# An antibody Fv against a gammaproteobacterial regulatory protein

The target was a regulatory protein from Gammaproteobacteria, possibly a single domain of it. Its site combined helical surfaces with adjoining loops and mixed nonpolar and charged side chains.

Target sequence: MNTAFQSLVDHFGGQLQTAEALNVNQGAVSNWVRGKHGMSPAVALRAEKLTEGAFTRYQLCPSVFETPPQDEVAS

Starting heavy (HC) and light (LC) variable domains: VH: QVQLVQSGAEVKKPGASVKVSCKASGYNFHFQLMHWVRQAPGQGLEWMGRIIGNNGNVKYAPRLQDRVTMTRDTSTSTVYMELSSLRSEDTAVYYCASFNFALAYWGQGTTVTVSS VL: DVVMTQSPLSLPVTLGQPASISCKSSQSMVDRFELLSFNWFQQRPGQSPRRLIYQVSKRDPGVPDRFSGSGSGTDFTLKISRVEAEDVGVYYCLQNFDGVYLFGQGTRLEIK

The predicted pose of the binder on its target:
């Protein structure tokens, strides 16, 4: 169970809507929420842009992106 | 379920400030954008800006950025819009709204009247 | 500075006839995700706005299928296949340009 990805799904209004907005299949979204697979760096950048920074690349893909300077973390 | 409830009507004099509130319920505004949109009598919709619930980051319409301030209180799920140096042309109905991809919710509107 | 321009501004229509409303941006979209932020809103007399269409062509829940949206680039269209009395109101397009949202000036639909 991954609360960050469930919050992202809630932002877009459902798993199907998230998949359509981010141009991924719904199975990928389900796997993020269930913790089966992480989000790719490219999709994390798209999600950050589409949510206007409500969700950041650092939150969505921490394995690739370095944590930003500590006083500027947006989420 | 989702309800955006705004504060009541305001009457102000030119040069004053007004602060309108918008309380969200049934809605986790923490990861959402809350927009403010106004409509002068007989006129169209004008986007004023938006605030992001979790970090408080704002984006303002360029025409209003010197006079508008948006804030939020996460403990009460409430956002605020403050407009300073009021003029008669600021007389309008002020709406809060949350719209993203599949979701769109609007408050009931708050009438602000600026008259001498 | 980007402007969203609607036409016509006033649209008298006979009941049961089609209606078409245009919205044009002064700048082309930078990428496809900005295009996907295009919306149409309806405001009936005395009411808060309600969204009809999101992502250019997708209807919000409860919106009748006589409403359809289309477009790309700078040109977007809202169509009503058969106008009904409850369709009276003002229609607005909305677009997000790099976090700045811009409404069209509105199209007033009336039954003649």
């Amino acid at each position: 169970m991954n609360t960050a990805f469930q919050s992202l799904v809630d932002h877009f209004g459902g798993q199907l809507q998230t998949a359509e907005a981010l141009n991924v299949n719904q199975g990928a979204v389900s796997n993020w929420v269930r913790g089966k697979h992480g989000m790719s760096p490219a999709v994390a950048l798209r999600a950050e842009k589409l949510t206007e920074g409500a969700f950041t690349r650092y939150q969505l893909c921490p394995s690739v992106f370095e944590t930003p300077p500590q006083d500027e973390v947006a989420s | 379920q989702v309800q955006l409830v705004q504060s009541g009507a305001e009457v102000k004099k030119p040069g004053a400030s007004v602060k309108v509130s918008c309380k969200a319920s049934g809605y986790n505004f923490h990861f959402q954008l809350m927009h403010w949109v106004r409509q002068a009598p007989g006129q169209g919709l004008e986007w004023m800006g938006r605030i992001i619930g979790n970090n408080g980051n704002v984006k303002y319409a360029p025409r209003l950025q010197d006079r508008v301030t948006m804030t939020r209180d996460t403990s009460t799920s409430t956002v605020y819009m403050e407009l300073s140096s009021l003029r008669s042309e600021d007389t309008a109905v002020y709406y809060c709204a949350s719209f993203n991809f599949a979701l769109a919710y609007w408050g009931q509107g708050t009438t602000v009247t600026v008259s001498s | 500075d980007v402007v969203m321009t609607q036409s016509p501004l006033s649209l008298p229509v006979t009941l049961g006839q089609p209606a078409s409303i245009s919205c044009k941006s002064s700048q082309s979209m930078v990428d496809r995700f900005e295009l996907l932020s295009f919306n149409w809103f309806q405001q009936r007399p005395g009411q808060s706005p309600r969204r009809l269409i999101y992502q250019v062509s997708k209807r919000d829940p409860g919106v009748p299928d006589r409403f359809s949206g289309s477009g790309s680039g700078t040109d977007f269209t809202l169509k009503i296949s058969r106008v009904e009395a409850e369709d009276v109101g003002v229609y607005y397009c909305l677009q997000n340009f790099d976090g700045v949202y811009l409404f069209g000036q509105g199209t007033r639909l009336e039954i003649k």

Numbering runs sequentially along each chain, and residues without HC or LC belong to the target. All structures and binding changes were computed, with nothing measured in the lab. Each design was built on the best so far, called the reference.

## Heavy-chain loops around His11 and Phe12

Given HC p.Phe31Tyr/p.Leu103Lys, the starting binder was predicted to bind no differently, and it remained the reference. HC Tyr31, in CDR1, still lay against Ser7 and Phe55, although its backbone hydrogen bond to His11 disappeared. HC Lys103, in CDR3, gave up leucine's contact with Gly13. Neither lost contact seemed essential.

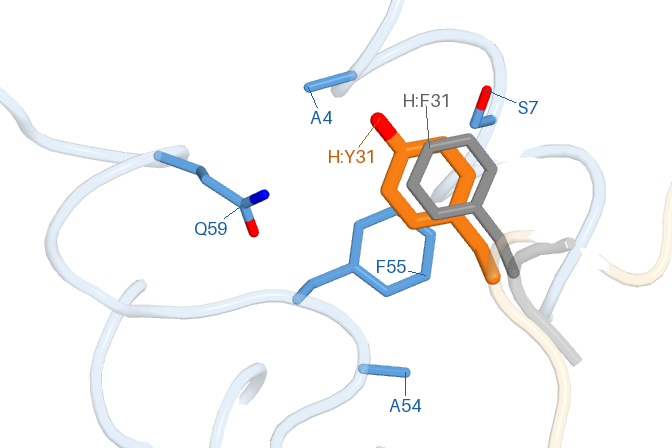
HC p.Phe31Tyr near Ser7 and Phe55, with the old side chain gray, the new one orange and target residues blue. Each close-up shows one of several predicted models, with close polar atoms joined by dashes; the text goes by what most predictions agree on, which may be fewer bonds.

The HC p.Ile52Leu/p.Phe101Asn variant was expected to associate less readily than the reference. HC Ile52, in CDR2, had rested on Ala54, and HC Phe101, in CDR3, on Phe12, Ala21 and Leu50. A small polar amide would cover that nonpolar patch poorly, but no reliable pose emerged to show which swap mattered.

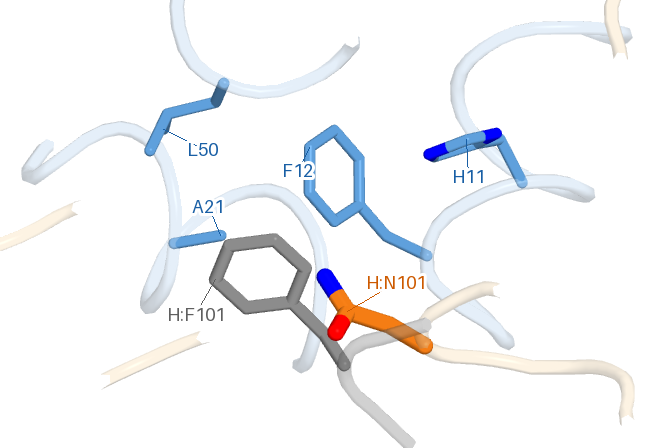
HC p.Phe101Asn with His11, Phe12, Ala21 and Leu50.

HC p.Gln32Tyr/p.Phe101Lys left the modelled hold far looser. HC Gln32, in CDR1, had touched His11, and the new contacts could not be placed with confidence. Burying lysine's charge against Phe12 and Leu50 would be costly, though the bulkier HC Tyr32 may have contributed.

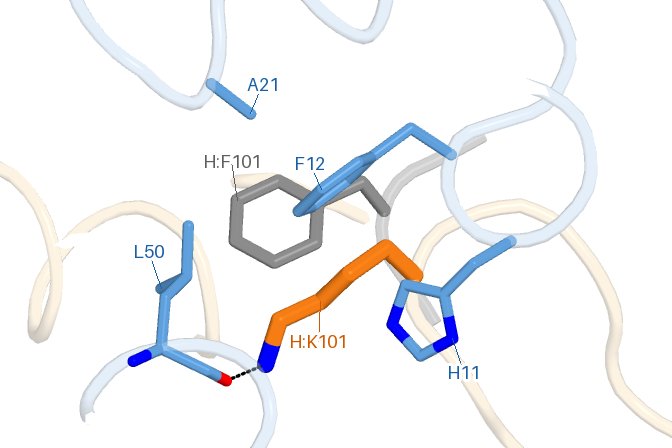
HC p.Phe101Lys with His11, Phe12, Ala21 and Leu50.

## Light-chain CDR3 beside Glu52

With HC p.Ala104Asp and LC p.Gly99Arg, the binder was predicted to bind better, and this design became the reference. LC Arg99 lay against Glu52, which glycine had only grazed, while HC position 104 had no stable contact before or after. Added surface and positive charge near a glutamate offered a plausible explanation, though no salt bridge was seen and the swaps were not separated.

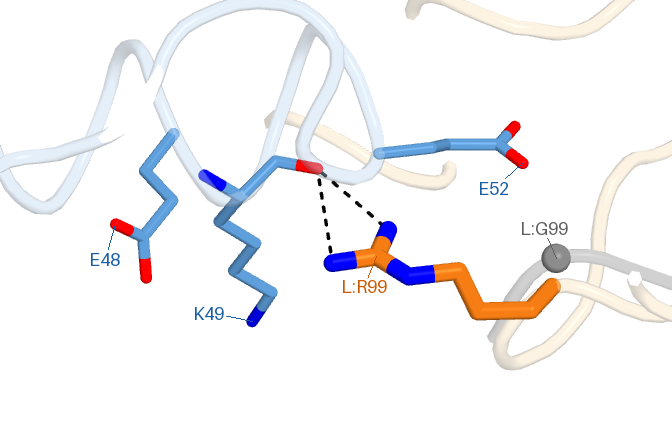
LC p.Gly99Arg with Glu48, Lys49 and Glu52.

The LC p.Arg32Glu/p.Arg99Gly variant was expected to associate less readily. Restoring glycine removed most of that position's contact with Glu52. In CDR1, LC Arg32 had brushed Glu20, Ala21 and Asn23, whereas glutamate made no lasting contact and may have been repelled by Glu20. The result fitted a useful role for LC Arg99 without isolating it.

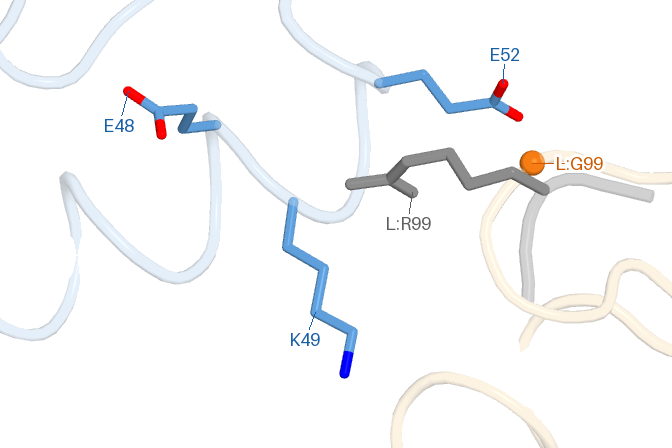
LC p.Arg99Gly with Glu48, Lys49 and Glu52.

## The nonpolar patch and its rim

HC p.Phe101Leu/p.Ala102Thr loosened the predicted hold. HC Leu101 touched Ala21 and Leu50 but lost the ring's contacts with His11 and Phe12. HC Thr102 gained a hydrogen bond to the Phe12 backbone and a contact with Gln17, yet these did not rescue the design. Nonpolar character alone was perhaps insufficient at HC position 101.

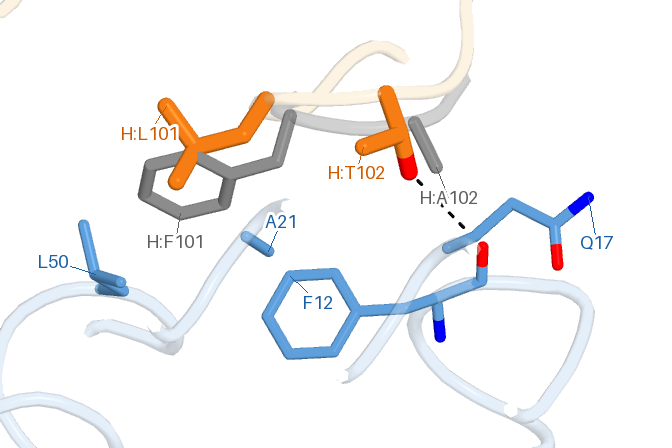
HC p.Phe101Leu/p.Ala102Thr near Phe12, Gln17, Ala21 and Leu50, with the old binder laid onto the new pose.

Given HC p.Gln32Ser/p.Asn54Phe, the binder was predicted to bind about as well, so the reference stood. HC Ser32 lost glutamine's hydrogen bond to His11, and HC Phe54 traded a bond to the Ala54 backbone for contact with Thr56. New hydrogen bonds from HC Asn28 to Ser7 and HC His30 to Gln59 may have compensated.

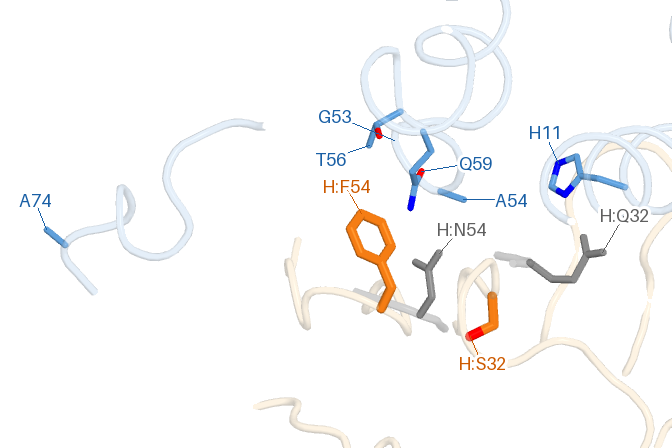
HC p.Gln32Ser/p.Asn54Phe with His11, Gly53, Ala54 and Thr56.

The HC p.His30Trp/p.Phe31Val variant was expected to associate about as readily as the reference and was not kept. Neither histidine nor tryptophan at HC position 30 engaged the target steadily. HC Val31 retained Ser7, Phe55 and the backbone bond to His11, and added packing against Asp10 and His11. An aromatic ring therefore seemed optional there.

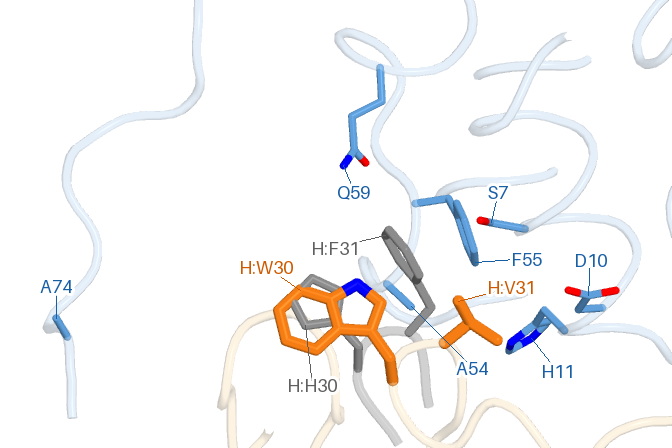
HC p.His30Trp/p.Phe31Val with Ser7, Asp10, His11 and Phe55.

HC p.Ala102Gly together with LC p.Phe33Trp/p.Leu36Pro left the computed hold looser. In CDR1, LC Phe33 had covered Arg46 and Leu50; the larger tryptophan lay on Leu45, Arg46 and Lys49 instead. HC Gly102 lost faint contacts around Phe12, and LC Pro36 one with Ala21. Uncovering Leu50 or altering either loop's shape could have been responsible.

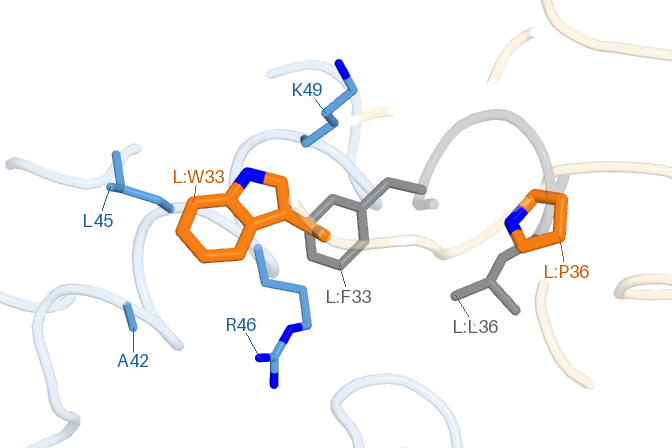
LC p.Phe33Trp/p.Leu36Pro near Leu45, Arg46 and Lys49, with the old binder laid onto the new pose.

## From His11 across to the Glu52 loop

With HC p.His30Phe/p.Phe31Tyr and LC p.Tyr101Arg, the binder was predicted to bind better, giving a new reference. HC Phe30 made no stable contact, and HC Tyr31 reproduced phenylalanine's contacts. In CDR3, LC Arg101 replaced tyrosine's hydrogen bond and packing against Glu52 with a salt bridge. That charge pairing was the likeliest contributor, although all three swaps came together.

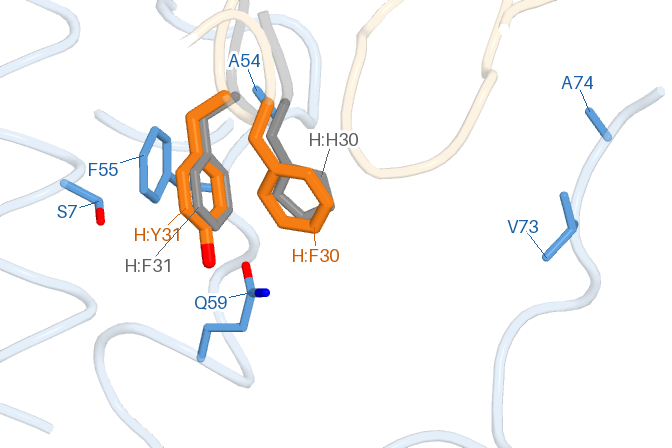
HC p.His30Phe/p.Phe31Tyr with Ser7, Ala54, Phe55 and Gln59.

The HC p.Phe101Pro/p.Ala102Gly variant was expected to associate less readily. HC Pro101 kept Phe12 but no longer reached His11 or Leu50. HC Gly102 formed a main-chain hydrogen bond with His11, while HC Tyr31 lost its own. Proline's compact ring probably left too much of the patch uncovered.

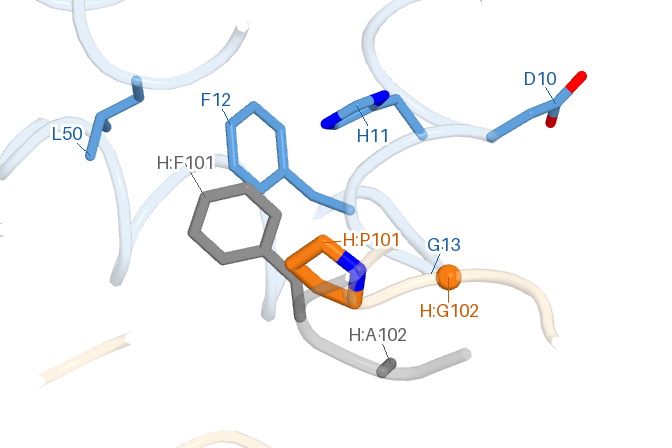
HC p.Phe101Pro/p.Ala102Gly with His11, Phe12, Gly13 and Leu50.

HC p.Asn54Tyr with LC p.Arg99Ala weakened the modelled grip. HC Tyr54 rested on Ala54 and bonded to the Gly53 backbone, replacing asparagine's bond to Ala54. LC Ala99 hardly reached Glu52. Since an aromatic at HC position 54 had been tolerated earlier, losing the arginine was the more likely cause.

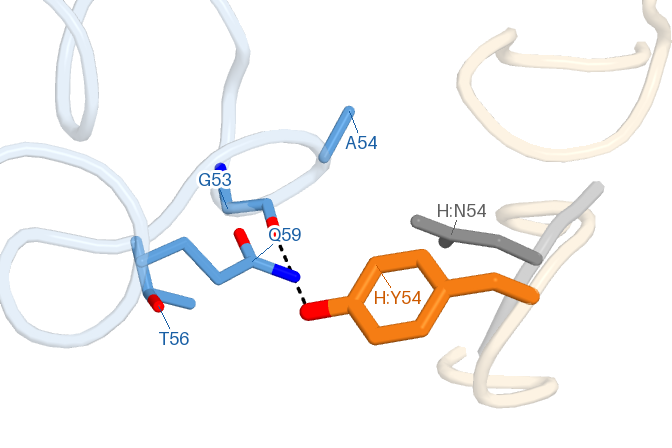
HC p.Asn54Tyr with Gly53, Ala54, Thr56 and Gln59.

Given HC p.Leu33Phe and LC p.Arg101Gln, the binder was predicted to bind far worse. Neutral LC Gln101 lost the salt bridge and scarcely touched Glu52. In CDR1, HC Phe33 kept leucine's contact with Glu52 and extended to His11 and Thr51. The missing charge, crowding by the ring, or both may have outweighed that extra contact.

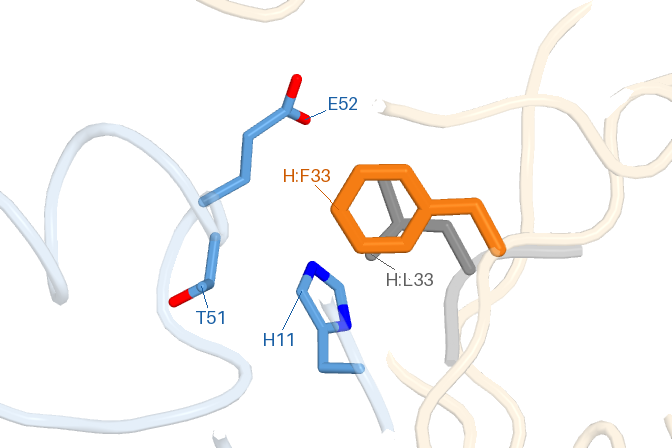
HC p.Leu33Phe with His11, Thr51 and Glu52.

## Around Ala21 and Leu50

The variant carrying HC p.Leu103Pro and LC p.Arg32Tyr was expected to associate more readily, and it became the reference. LC Tyr32 hydrogen-bonded to the Ala21 backbone, where arginine had bonded to that of Glu20. HC Pro103, like the leucine, made no steady contact, but nearby HC Asn100 gained a bond to the Leu50 backbone and HC Phe101 moved from His11 toward Ala21. Proline may have favored this CDR3 shape, though neither swap was tested alone.

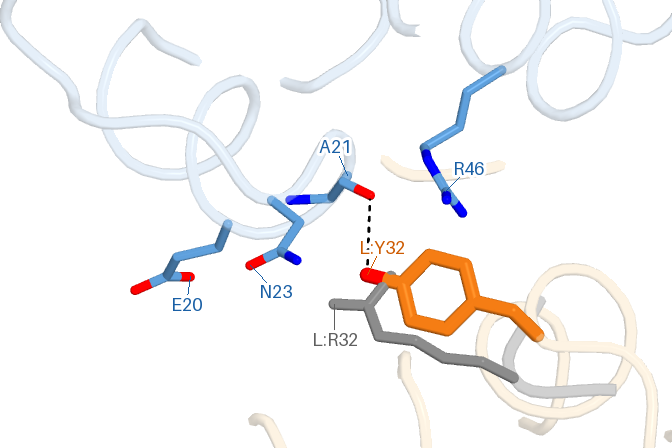
LC p.Arg32Tyr with Glu20, Ala21, Asn23 and Arg46.

HC p.Leu33Asn/p.Phe101Met left the predicted hold looser. HC Asn33 exchanged packing on Glu52 for a bond to the Thr51 backbone. HC Met101 touched Phe12 and Gly13 but abandoned Ala21 and Leu50. The pose shifted, and HC Tyr31 left Phe55, suggesting that one or both original side chains had helped seat the antibody.

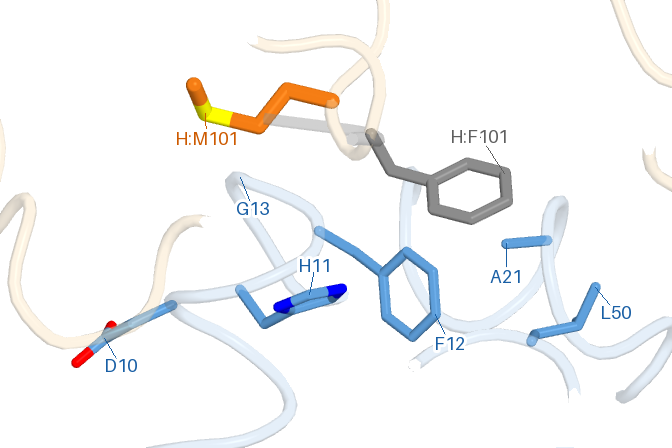
HC p.Phe101Met with Phe12, Gly13, Ala21 and Leu50.

## The interface as a whole

The best design combined HC p.His30Phe/p.Phe31Tyr/p.Leu103Pro/p.Ala104Asp with LC p.Arg32Tyr/p.Gly99Arg/p.Tyr101Arg. It was predicted to bind far better than the start, with a confidently modelled interface.

Final sequences: VH: QVQLVQSGAEVKKPGASVKVSCKASGYNFFYQLMHWVRQAPGQGLEWMGRIIGNNGNVKYAPRLQDRVTMTRDTSTSTVYMELSSLRSEDTAVYYCASFNFAPDYWGQGTTVTVSS VL: DVVMTQSPLSLPVTLGQPASISCKSSQSMVDYFELLSFNWFQQRPGQSPRRLIYQVSKRDPGVPDRFSGSGSGTDFTLKISRVEAEDVGVYYCLQNFDRVRLFGQGTRLEIK

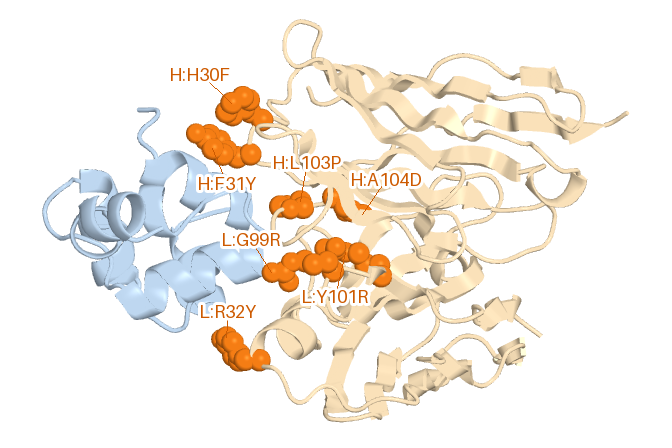
The whole final complex, with the target pale blue, the binder pale orange and side chains that differ from the start as orange spheres.

The predictions favored phenylalanine at HC position 101, spanning Phe12, Ala21 and Leu50, with LC Phe33 and LC Leu36 also covering Leu50. They favored surrounding Glu52 with salt bridges from HC Arg50 and LC Arg101, a hydrogen bond from LC Asn96, and packing from LC Arg99 and HC Leu33. Around these centers, HC Asn100 bonded to His11 and the Leu50 backbone, LC Tyr32 bonded to the Ala21 backbone, and LC Asp31 and LC Lys58 paired with Lys49 and Glu20. HC positions 30, 31 and 54 appeared more permissive.

Although swaps always came in groups, the predictions argued against polar, charged or nonaromatic replacements for HC Phe101, against changing HC Leu33 to a bulkier or polar residue, and against removing either LC arginine beside Glu52.